Engineer: The target is a Ubiquitin Mut7-C domain-containing protein from Clostridia, possibly just one domain of it, and the binder is a nanobody.

Target sequence: MKIGVEVNDFFKRYGSRVGKFELEIEKNTDVLTLLQKLNIPADKVGFVIVNQKKVDNTYIFSDNDSVYITPFATGG

Starting nanobody: QVQLQESGGGLVQAGGSLRLSCAASGFTLSHYIVGWYRQAPGKEREFVAAINTRGRTEYADSVKGRFTISRDNAKNTVYLQMNSLKPEDTAVYYCAADRVLDDRFYRYWGQGTQVTVSS

A model of the two together, with the target as the first chain:
């Protein structure tokens, strides 16, 4: 299945894939698996946003999800 | 109506300084994480600096030590002080304001301001 992904390019410092792209993934792929595939350290993520909503690491992607990954979070 | 507006761009010689402003109207910027991004012609947009709602800052490695982001909540404005400018800093600079409220993500972008650094 296919998802749209945007990764804040702050993550470039970790060697992550950054910017805006489409990605083919297997069904039952969760957020944590995506972060590993993109070489994004999970402990540096502020929010994962899917279809304008915040999700946690156990969220499983649907076909044509729109994903934004940012290191910046509200609070603390 | 909701708007972010950048200002303070211009032409400056290498080694010079500029201060960019990102002013919000129609919403309260203190509730938002604010980031500066830049895009040079033919290149992808890149992260420059960010400040969270509590004042914690992050910088791209290429600007650390030269640029300072700050916020003035009373003026509903975020600033980017850019010192020791290099030709490589030439770009359109954009601010963006991000917030999560009730698990919904909100983002506003400014229109951009041109910074040109001559050698």
């Amino acid at each position: 299945m296919k998802i749209g992904v945007e990764v804040n390019d702050f993550f470039k410092r970790y060697g992550s894939r950054v910017g805006k792209f489409e990605l083919e993934i297997e069904k039952n792929t969760d957020v944590l698996t995506l972060l590993q595939k993109l070489n994004i350290p999970a402990d540096k993520v502020g929010f994962v946003i899917v279809n304008q909503k915040k999700v946690d690491n156990t969220y499983i992607f649907s076909d044509n999800d729109s994903v934004y990954i940012t290191p910046f979070a509200t609070g603390g | 109506q909701v708007q972010l507006q950048e200002s303070g761009g211009g032409l400056v010689q290498a080694g010079g300084s500029l201060r960019l402003s990102c002013a919000a109207s129609g919403f309260t910027l203190s509730h938002y994480i604010v980031g500066w991004y830049r895009q040079a012609p033919g290149k992808e947009r890149e992260f420059v600096a960010a400040i969270n709602t509590r004042g914690r800052t992050e910088y791209a490695d290429s600007v650390k030590g030269r640029f300072t982001i700050s916020r003035d909540n009373a003026k509903n404005t975020v600033y980017l002080q850019m010192n020791s400018l290099k030709p490589e800093d030439t770009a359109v600079y954009y601010c963006a304001a991000d917030r999560v409220l009730d698990d919904r993500f909100y983002r506003y972008w400014g229109q951009g301001t041109q910074v040109t650094v001559s050698s």

Where is the site?

Analyst: It spans the target's strand residues E6, F47, I49, Y68 and T70, helical residues D9, F10, K12 and R13, and loop residues N8, Q52, K53, K54, F72 and T74. Numbering is sequential along each chain, with no antibody scheme. All structures and outcomes here are computed predictions, untested by experiment.

Engineer: What does E58R/R107K do to the starting nanobody, our first reference? In CDR2, E58 rests against target F10 and F72, while R107 in CDR3 packs and hydrogen-bonds with target Y68.

Analyst: It is predicted to weaken binding greatly. R58 keeps only F72, and K107 has no stable contact. Lysine may be a poor substitute for arginine's flat guanidinium group against a tyrosine, but either replacement could be responsible.

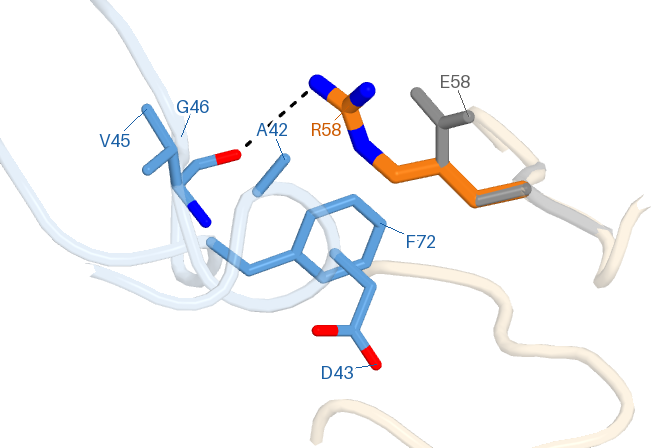
E58R near target V45, G46 and F72, with the old binder overlaid on the new pose (old side chain gray, new orange, target blue). Only one of the repeated predictions is pictured each time, with dashes for its possible hydrogen bonds; the discussion ignores those that don't recur across predictions.

Engineer: And R54N/F105V? R54 in CDR2 lies against target G75. F105 in CDR3 covers target I49, Q52 and Y68, and shares a backbone hydrogen bond with Q52.

Analyst: This mutant underperforms severely in silico. Its placement on the target is too uncertain to read contacts from. Valine may be too small to fill in for the ring, though R54N could contribute.

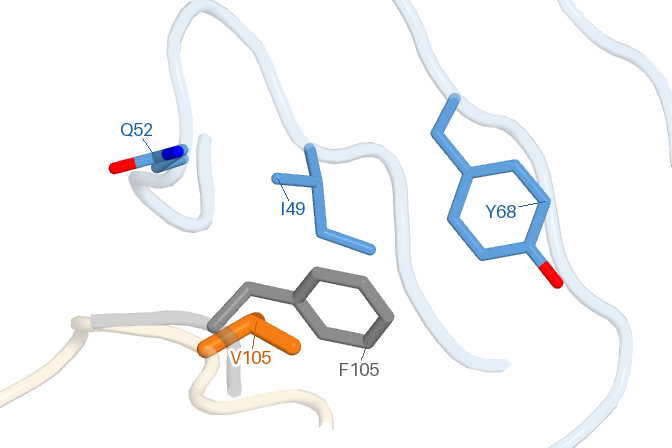
F105V beside target I49, Q52 and Y68.

Engineer: What about leucine there, in D98N/F105L? D98, also in CDR3, only grazes target Y68.

Analyst: The pair is predicted to be strongly deleterious. N98 still grazes Y68 and L105 keeps the phenylalanine's partners, but binder R107 loses its hydrogen bond to Y68. The fit around that tyrosine may be disturbed by either replacement.

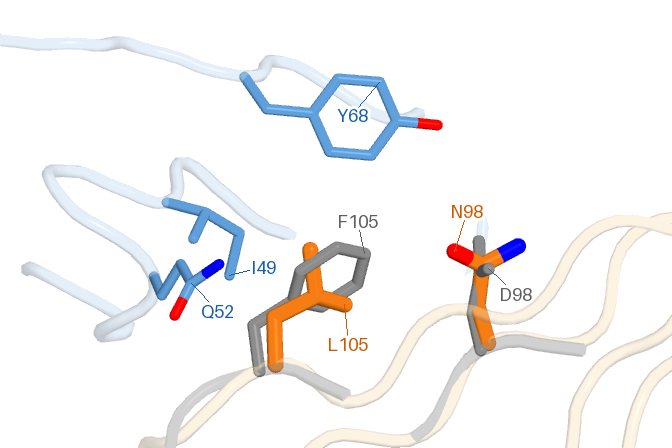
D98N/F105L with target I49, Q52 and Y68.

Engineer: D98W/D103W puts tryptophans into CDR3. D98 is marginal at target Y68, whereas D103 holds target K54 by a salt bridge and a backbone hydrogen bond. How does it fare?

Analyst: It is predicted to impair binding. W98 meets target F47, and W103 lies against K54, keeping the backbone bond without the salt bridge. Binder E58 gains a salt bridge to target R13, and binder F105 reaches target T70. The added contacts apparently fail to offset the bulk or the lost charges.

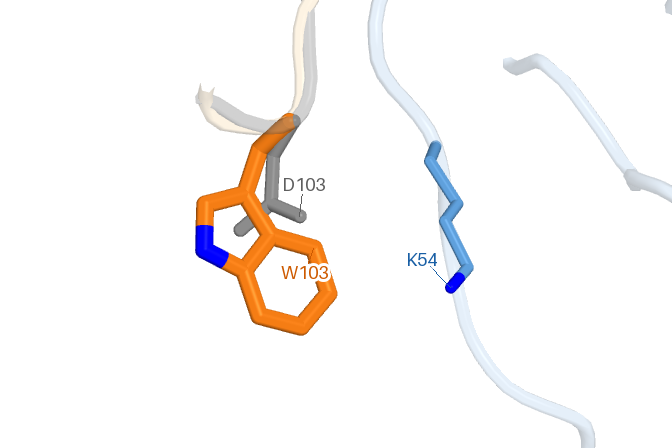
D103W next to target K54.

Engineer: Does E58D matter? It shortens the binder glutamate that leans on target F10 and F72.

Analyst: It is predicted to be neutral. D58 touches both rings, so the extra length seems unnecessary. The reference keeps E58, since only improvements are carried forward.

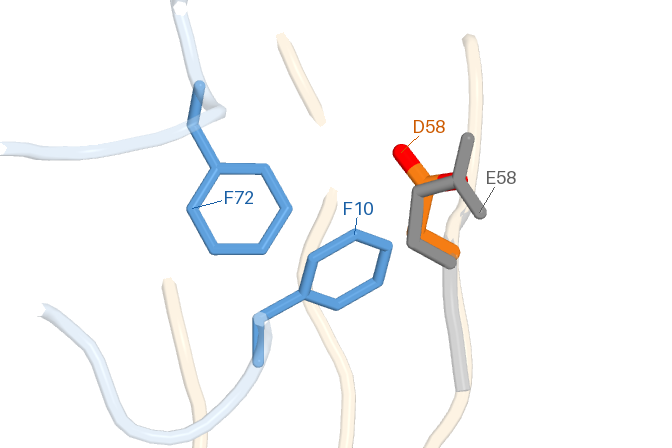
E58D with target F10 and F72.

Engineer: How about I33G/R56T? I33 in CDR1 sits against target F72, A73 and T74, while R56 in CDR2 has no lasting contact.

Analyst: Predicted binding is about the same. G33 merely brushes T74, and T56 stays free of the target. The isoleucine's packing appears dispensable.

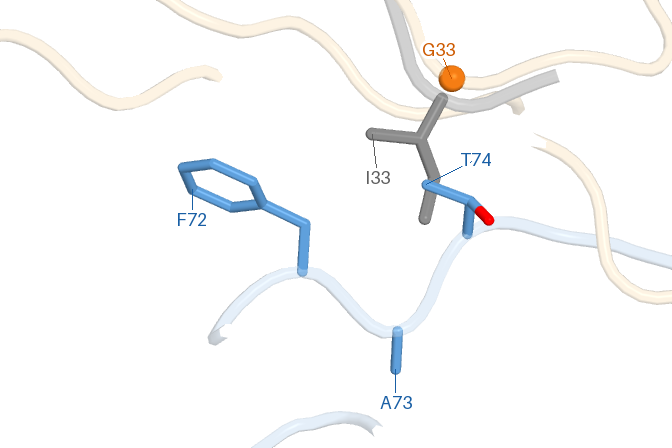
I33G facing target F72, A73 and T74.

Engineer: And N52D, in CDR2, where the asparagine skims target A73 and G75?

Analyst: It performs on a par with the reference in silico. D52 has no steady partner, suggesting those glancing contacts contribute little.

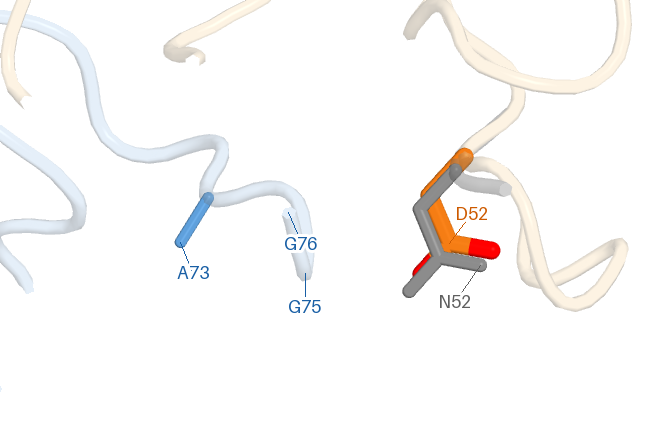
N52D near target A73, G75 and G76.

Engineer: What of R54K/Y59W, both in CDR2? R54 contacts target G75, and Y59 just reaches target R13.

Analyst: The predicted effect is neutral. K54 only grazes G75, while W59 hydrogen-bonds to R13 through its backbone, which needs no particular side chain. The changes may be minor or may cancel.

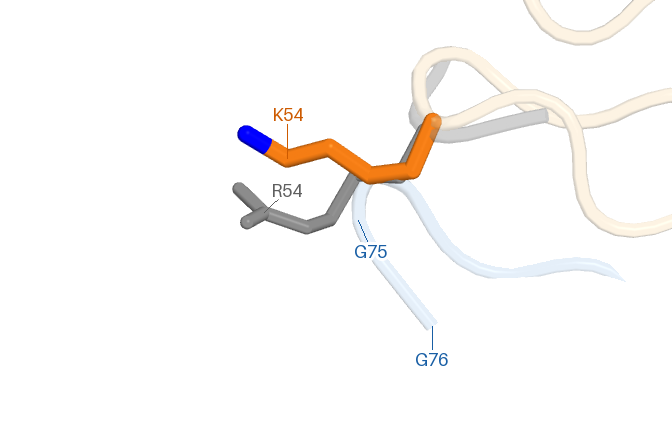
R54K beside target G75 and G76.

Engineer: H31S replaces a CDR1 histidine in faint contact with target T74. What follows?

Analyst: Modelled binding is essentially unchanged. S31 makes no stable contact, consistent with a position on the fringe of the interface.

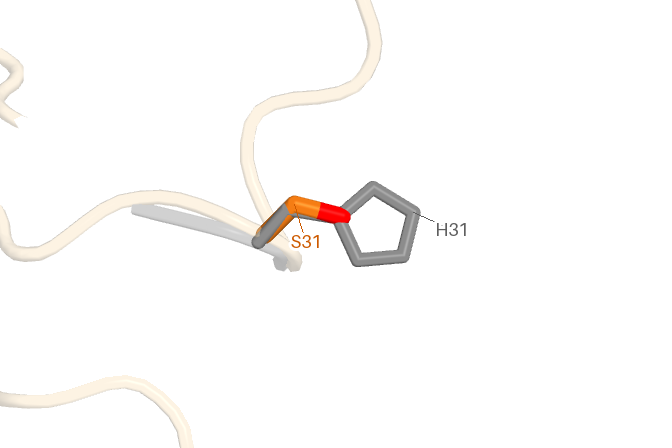
H31S, with no target residue close enough to draw.

Engineer: And R104I? This CDR3 arginine lightly touches target Q52 and K53.

Analyst: It is predicted to strengthen binding, and this mutant becomes the reference. I104 packs against K53, and binder T53 gains a hydrogen bond to the backbone of target G75. Removing a positive charge near target K53 and K54 plausibly helps, as might the new packing.

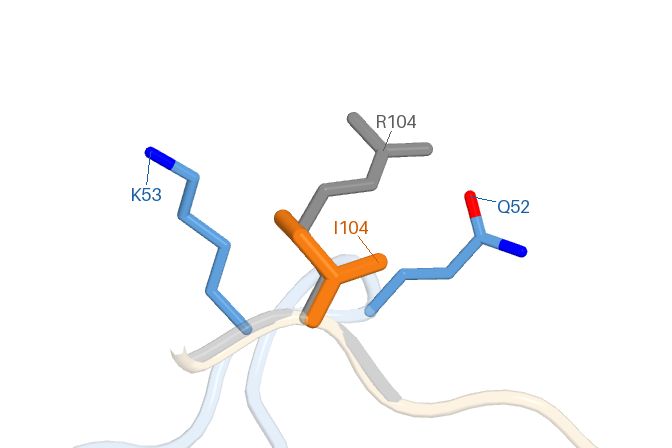
R104I with target Q52 and K53.

Engineer: From there, what does N52Q/I104Q do? Binder N52 now has no steady partner, and I104 rests on target K53.

Analyst: It is predicted to be neutral, so I104 stays. Binder Q52 brushes target F72 and A73, while Q104 packs against target Q52 and hydrogen-bonds to its backbone. Since a polar residue seems to serve too, losing the arginine may matter more than adding hydrophobicity.

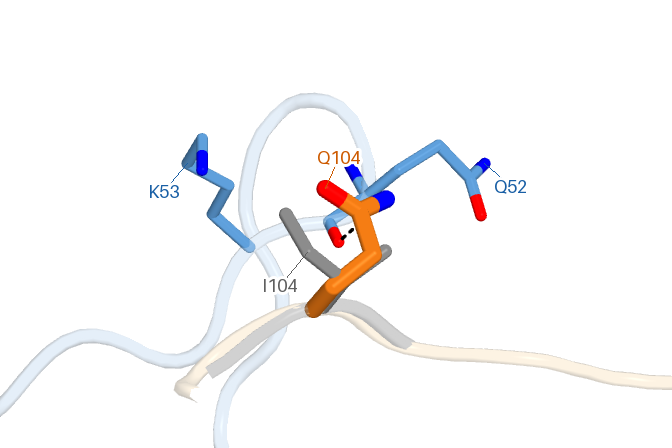
I104Q alongside target Q52 and K53.

Engineer: What about E58F/V100R? E58 touches target F10 and F72, and V100 in CDR3 sits against target F47 and K54.

Analyst: This pair is predicted to impair binding severely. F58 retains only F72, while R100 keeps the valine's partners. Binder R45 gains a salt bridge with target D9, but binder D103 loses its own with K54. A positive charge beside that lysine is a likely problem, although it cannot be separated from E58F.

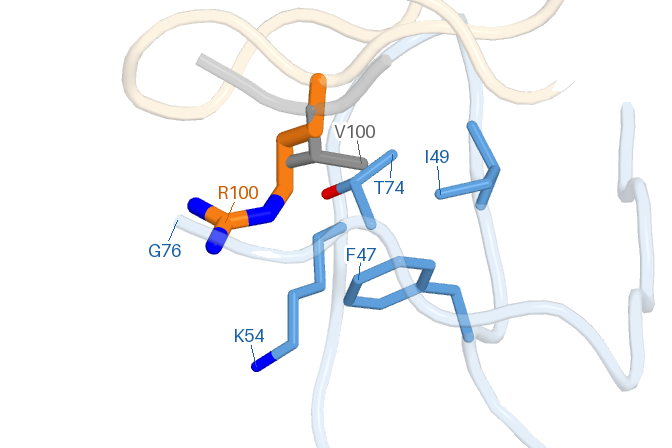
V100R among target F47, I49, K54 and T74.

Engineer: And T53L/R56Q, in CDR2? T53 hydrogen-bonds to the backbone of target G75, and R56 has no regular contact.

Analyst: It underperforms in silico. L53 loses touch with the target, and Q56 only skims target G76. Leucine has no hydroxyl to make that bond, which may explain the result, though R56Q is not ruled out.

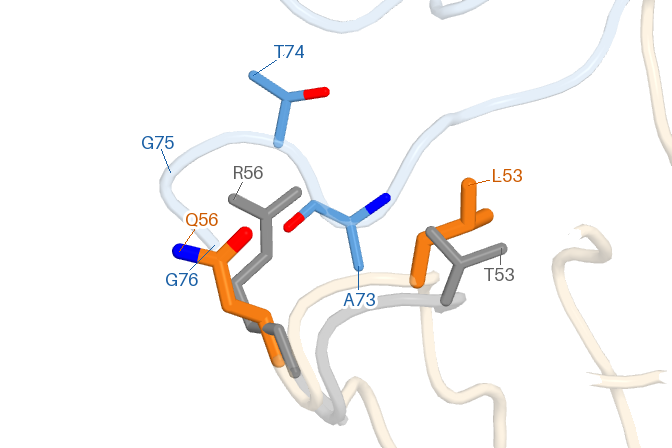
T53L/R56Q near target A73, T74, G75 and G76.

Engineer: How does R107W do alone? The arginine lies against target Y68 and hydrogen-bonds to it.

Analyst: It is predicted to be highly deleterious. W107 packs against target E6 and Y68 without the hydrogen bond, and binder T53 loses its bond to target G75. A flexible, positive side chain probably suits this spot beside a glutamate better than a rigid indole.

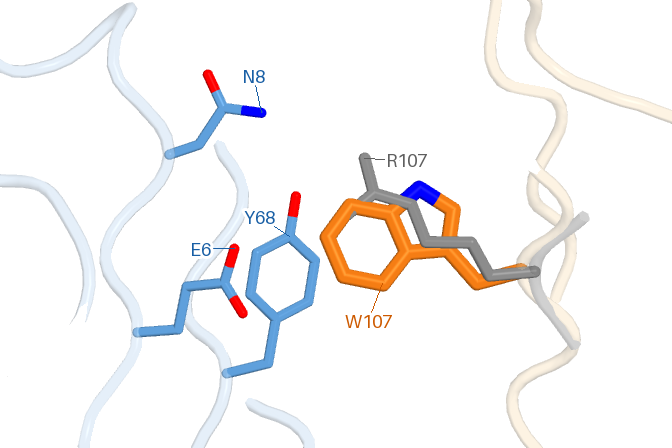
R107W with target E6, N8 and Y68.

Engineer: What happens with D98E/V100Y? D98 hardly reaches target Y68, and V100 contacts target F47 and K54.

Analyst: It is predicted to improve binding, and both replacements join the reference. E98 packs against Y68 and hydrogen-bonds to target Y68 and T70, presumably thanks to its longer reach. Y100 touches target F47, I49, K53 and K54, and hydrogen-bonds to the K54 backbone.

In the binder's framework, Y37 now meets target D9, while E44 and R45 form salt bridges with target K12 and D9, respectively. Binder I33 loses target A73, binder E58 loses target F72, and binder F47 loses a backbone hydrogen bond to D9. Neither replacement can take the credit alone.

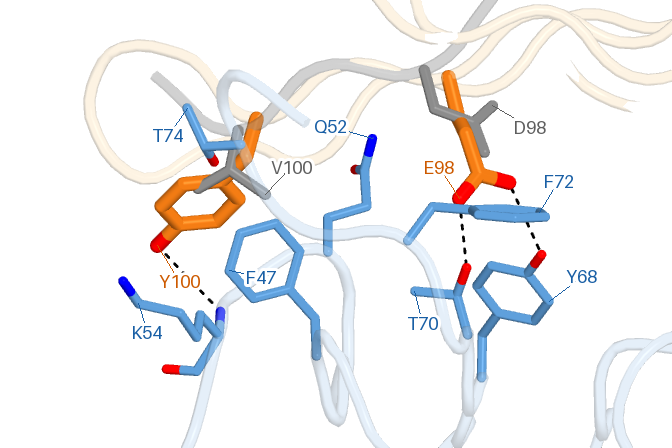
D98E/V100Y amid target F47, K54, Y68 and T70.

Engineer: On that background, what about T53H/F105L? T53 now only grazes target G75 and G76. F105 covers target I49, Q52 and Y68, with backbone hydrogen bonding to Q52.

Analyst: The mutant is predicted to weaken binding sharply. H53 brushes G75. L105 keeps I49, Y68 and the backbone pairing, but no longer packs against Q52. Binder D103 and R107 lose their hydrogen bonds to target K53 and Y68, respectively. Every mutant lacking F105 fares much worse, which suggests the ring matters, though each carries another replacement.

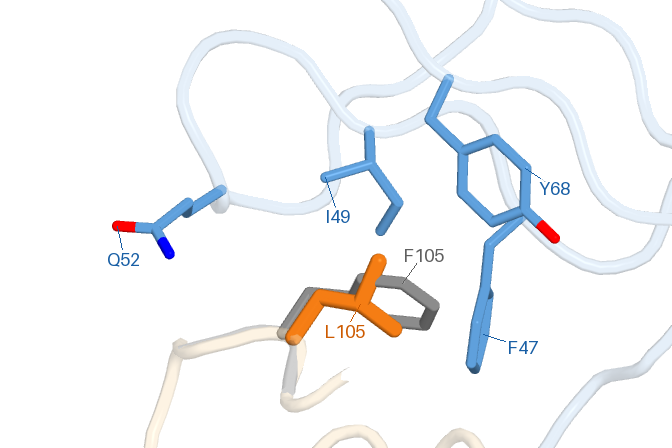
F105L beside target F47, I49, Q52 and Y68.

Engineer: And I33T/Y100V? I33 leans on target F72, while Y100 spans target F47, I49, K53 and K54 and bonds to the K54 backbone.

Analyst: It outperforms the reference in silico and takes its place. T33 keeps F72, and V100 contacts target F47 and K54. Binder D103 gives up its backbone bond to K53 for packing, a backbone bond and a salt bridge with K54. Valine may leave room for that arrangement, though T33 could contribute.

Binder F105 loses a backbone hydrogen bond to target Q52, and binder R107 loses its hydrogen bond to target Y68, so that bond to the tyrosine appears not to be essential.

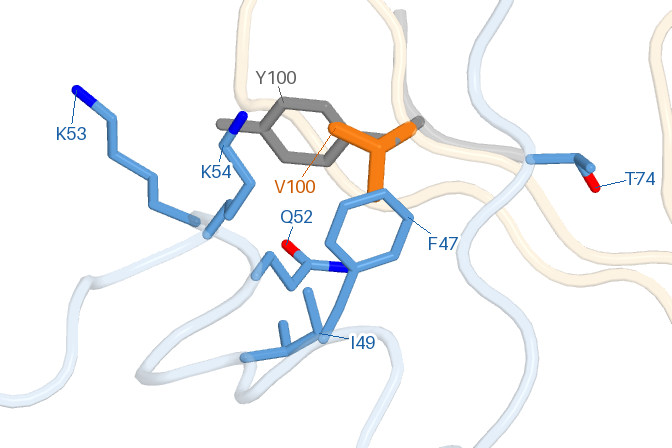
Y100V with target F47, I49, K53 and K54.

Engineer: What does D103S do, given the aspartate's packing, backbone bond and salt bridge with target K54?

Analyst: It is predicted to be neutral. S103 keeps the packing and backbone bond, so these probably count for more than the charge. That also makes bulk the likelier difficulty in D98W/D103W.

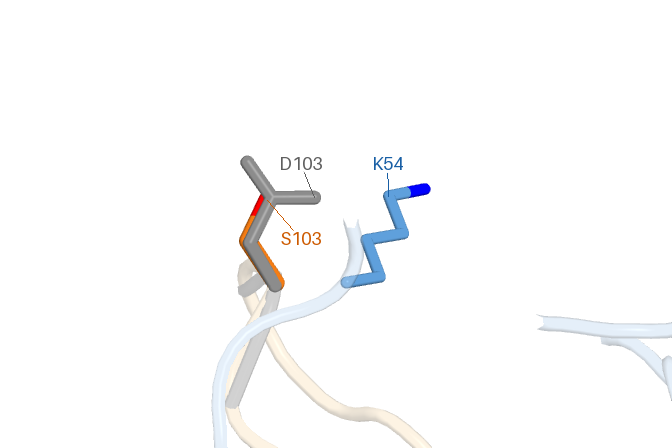
D103S next to target K54.

Engineer: And R54S? In this reference, binder R54 has no persistent contact.

Analyst: Predicted binding stays about level. S54 has none either, so the position seems to contribute little.

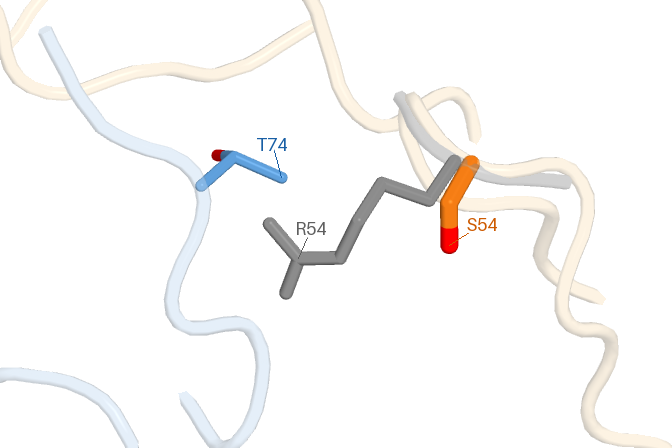
R54S near target T74.

Engineer: Which design is best overall?

Analyst: The one carrying I33T/D98E/R104I, with position 100 back at valine. It is predicted to bind far better than the starting nanobody, and its interface is modelled with confidence.

Final sequence: QVQLQESGGGLVQAGGSLRLSCAASGFTLSHYTVGWYRQAPGKEREFVAAINTRGRTEYADSVKGRFTISRDNAKNTVYLQMNSLKPEDTAVYYCAAERVLDDIFYRYWGQGTQVTVSS

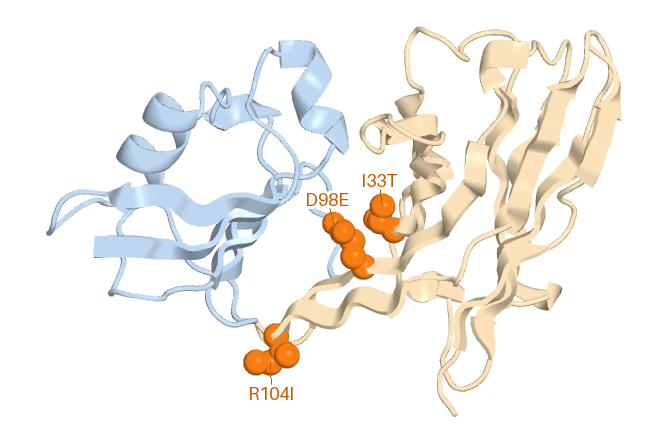
The final complex, with the target pale blue, the binder pale orange and the side chains of I33T/D98E/R104I as orange spheres.

Engineer: So what does this target want from a binder?

Analyst: The predictions favor a CDR3 that pairs its backbone with target Q52 and K54 through binder positions 105 and 103. They favor phenylalanine at 105 over target I49 and Y68, and arginine at 107 beside target Y68, where it finally forms a salt bridge with target E6. Glutamate at 98 reaches target Y68 and T70, though its benefit is never isolated. Valine suffices at 100, aspartate or serine suits 103, and uncharged isoleucine or glutamine suits 104.

The framework and CDR2 supply much of the rest. Binder F47, A50 and E58 together cover target F10 and F72, with either acidic residue accepted at 58. Binder Y37, E44, R45 and Y59 engage target N8, K12, D9 and R13, respectively, although the framework positions are never varied.

Binder positions 31, 33, 52 and 54 look tolerant. The predictions argue against tryptophan at 107 and, from paired replacements only, against smaller aliphatic residues at 105, lysine at 107, arginine at 100, arginine or phenylalanine at 58, leucine at 53, and tryptophans at 98 and 103.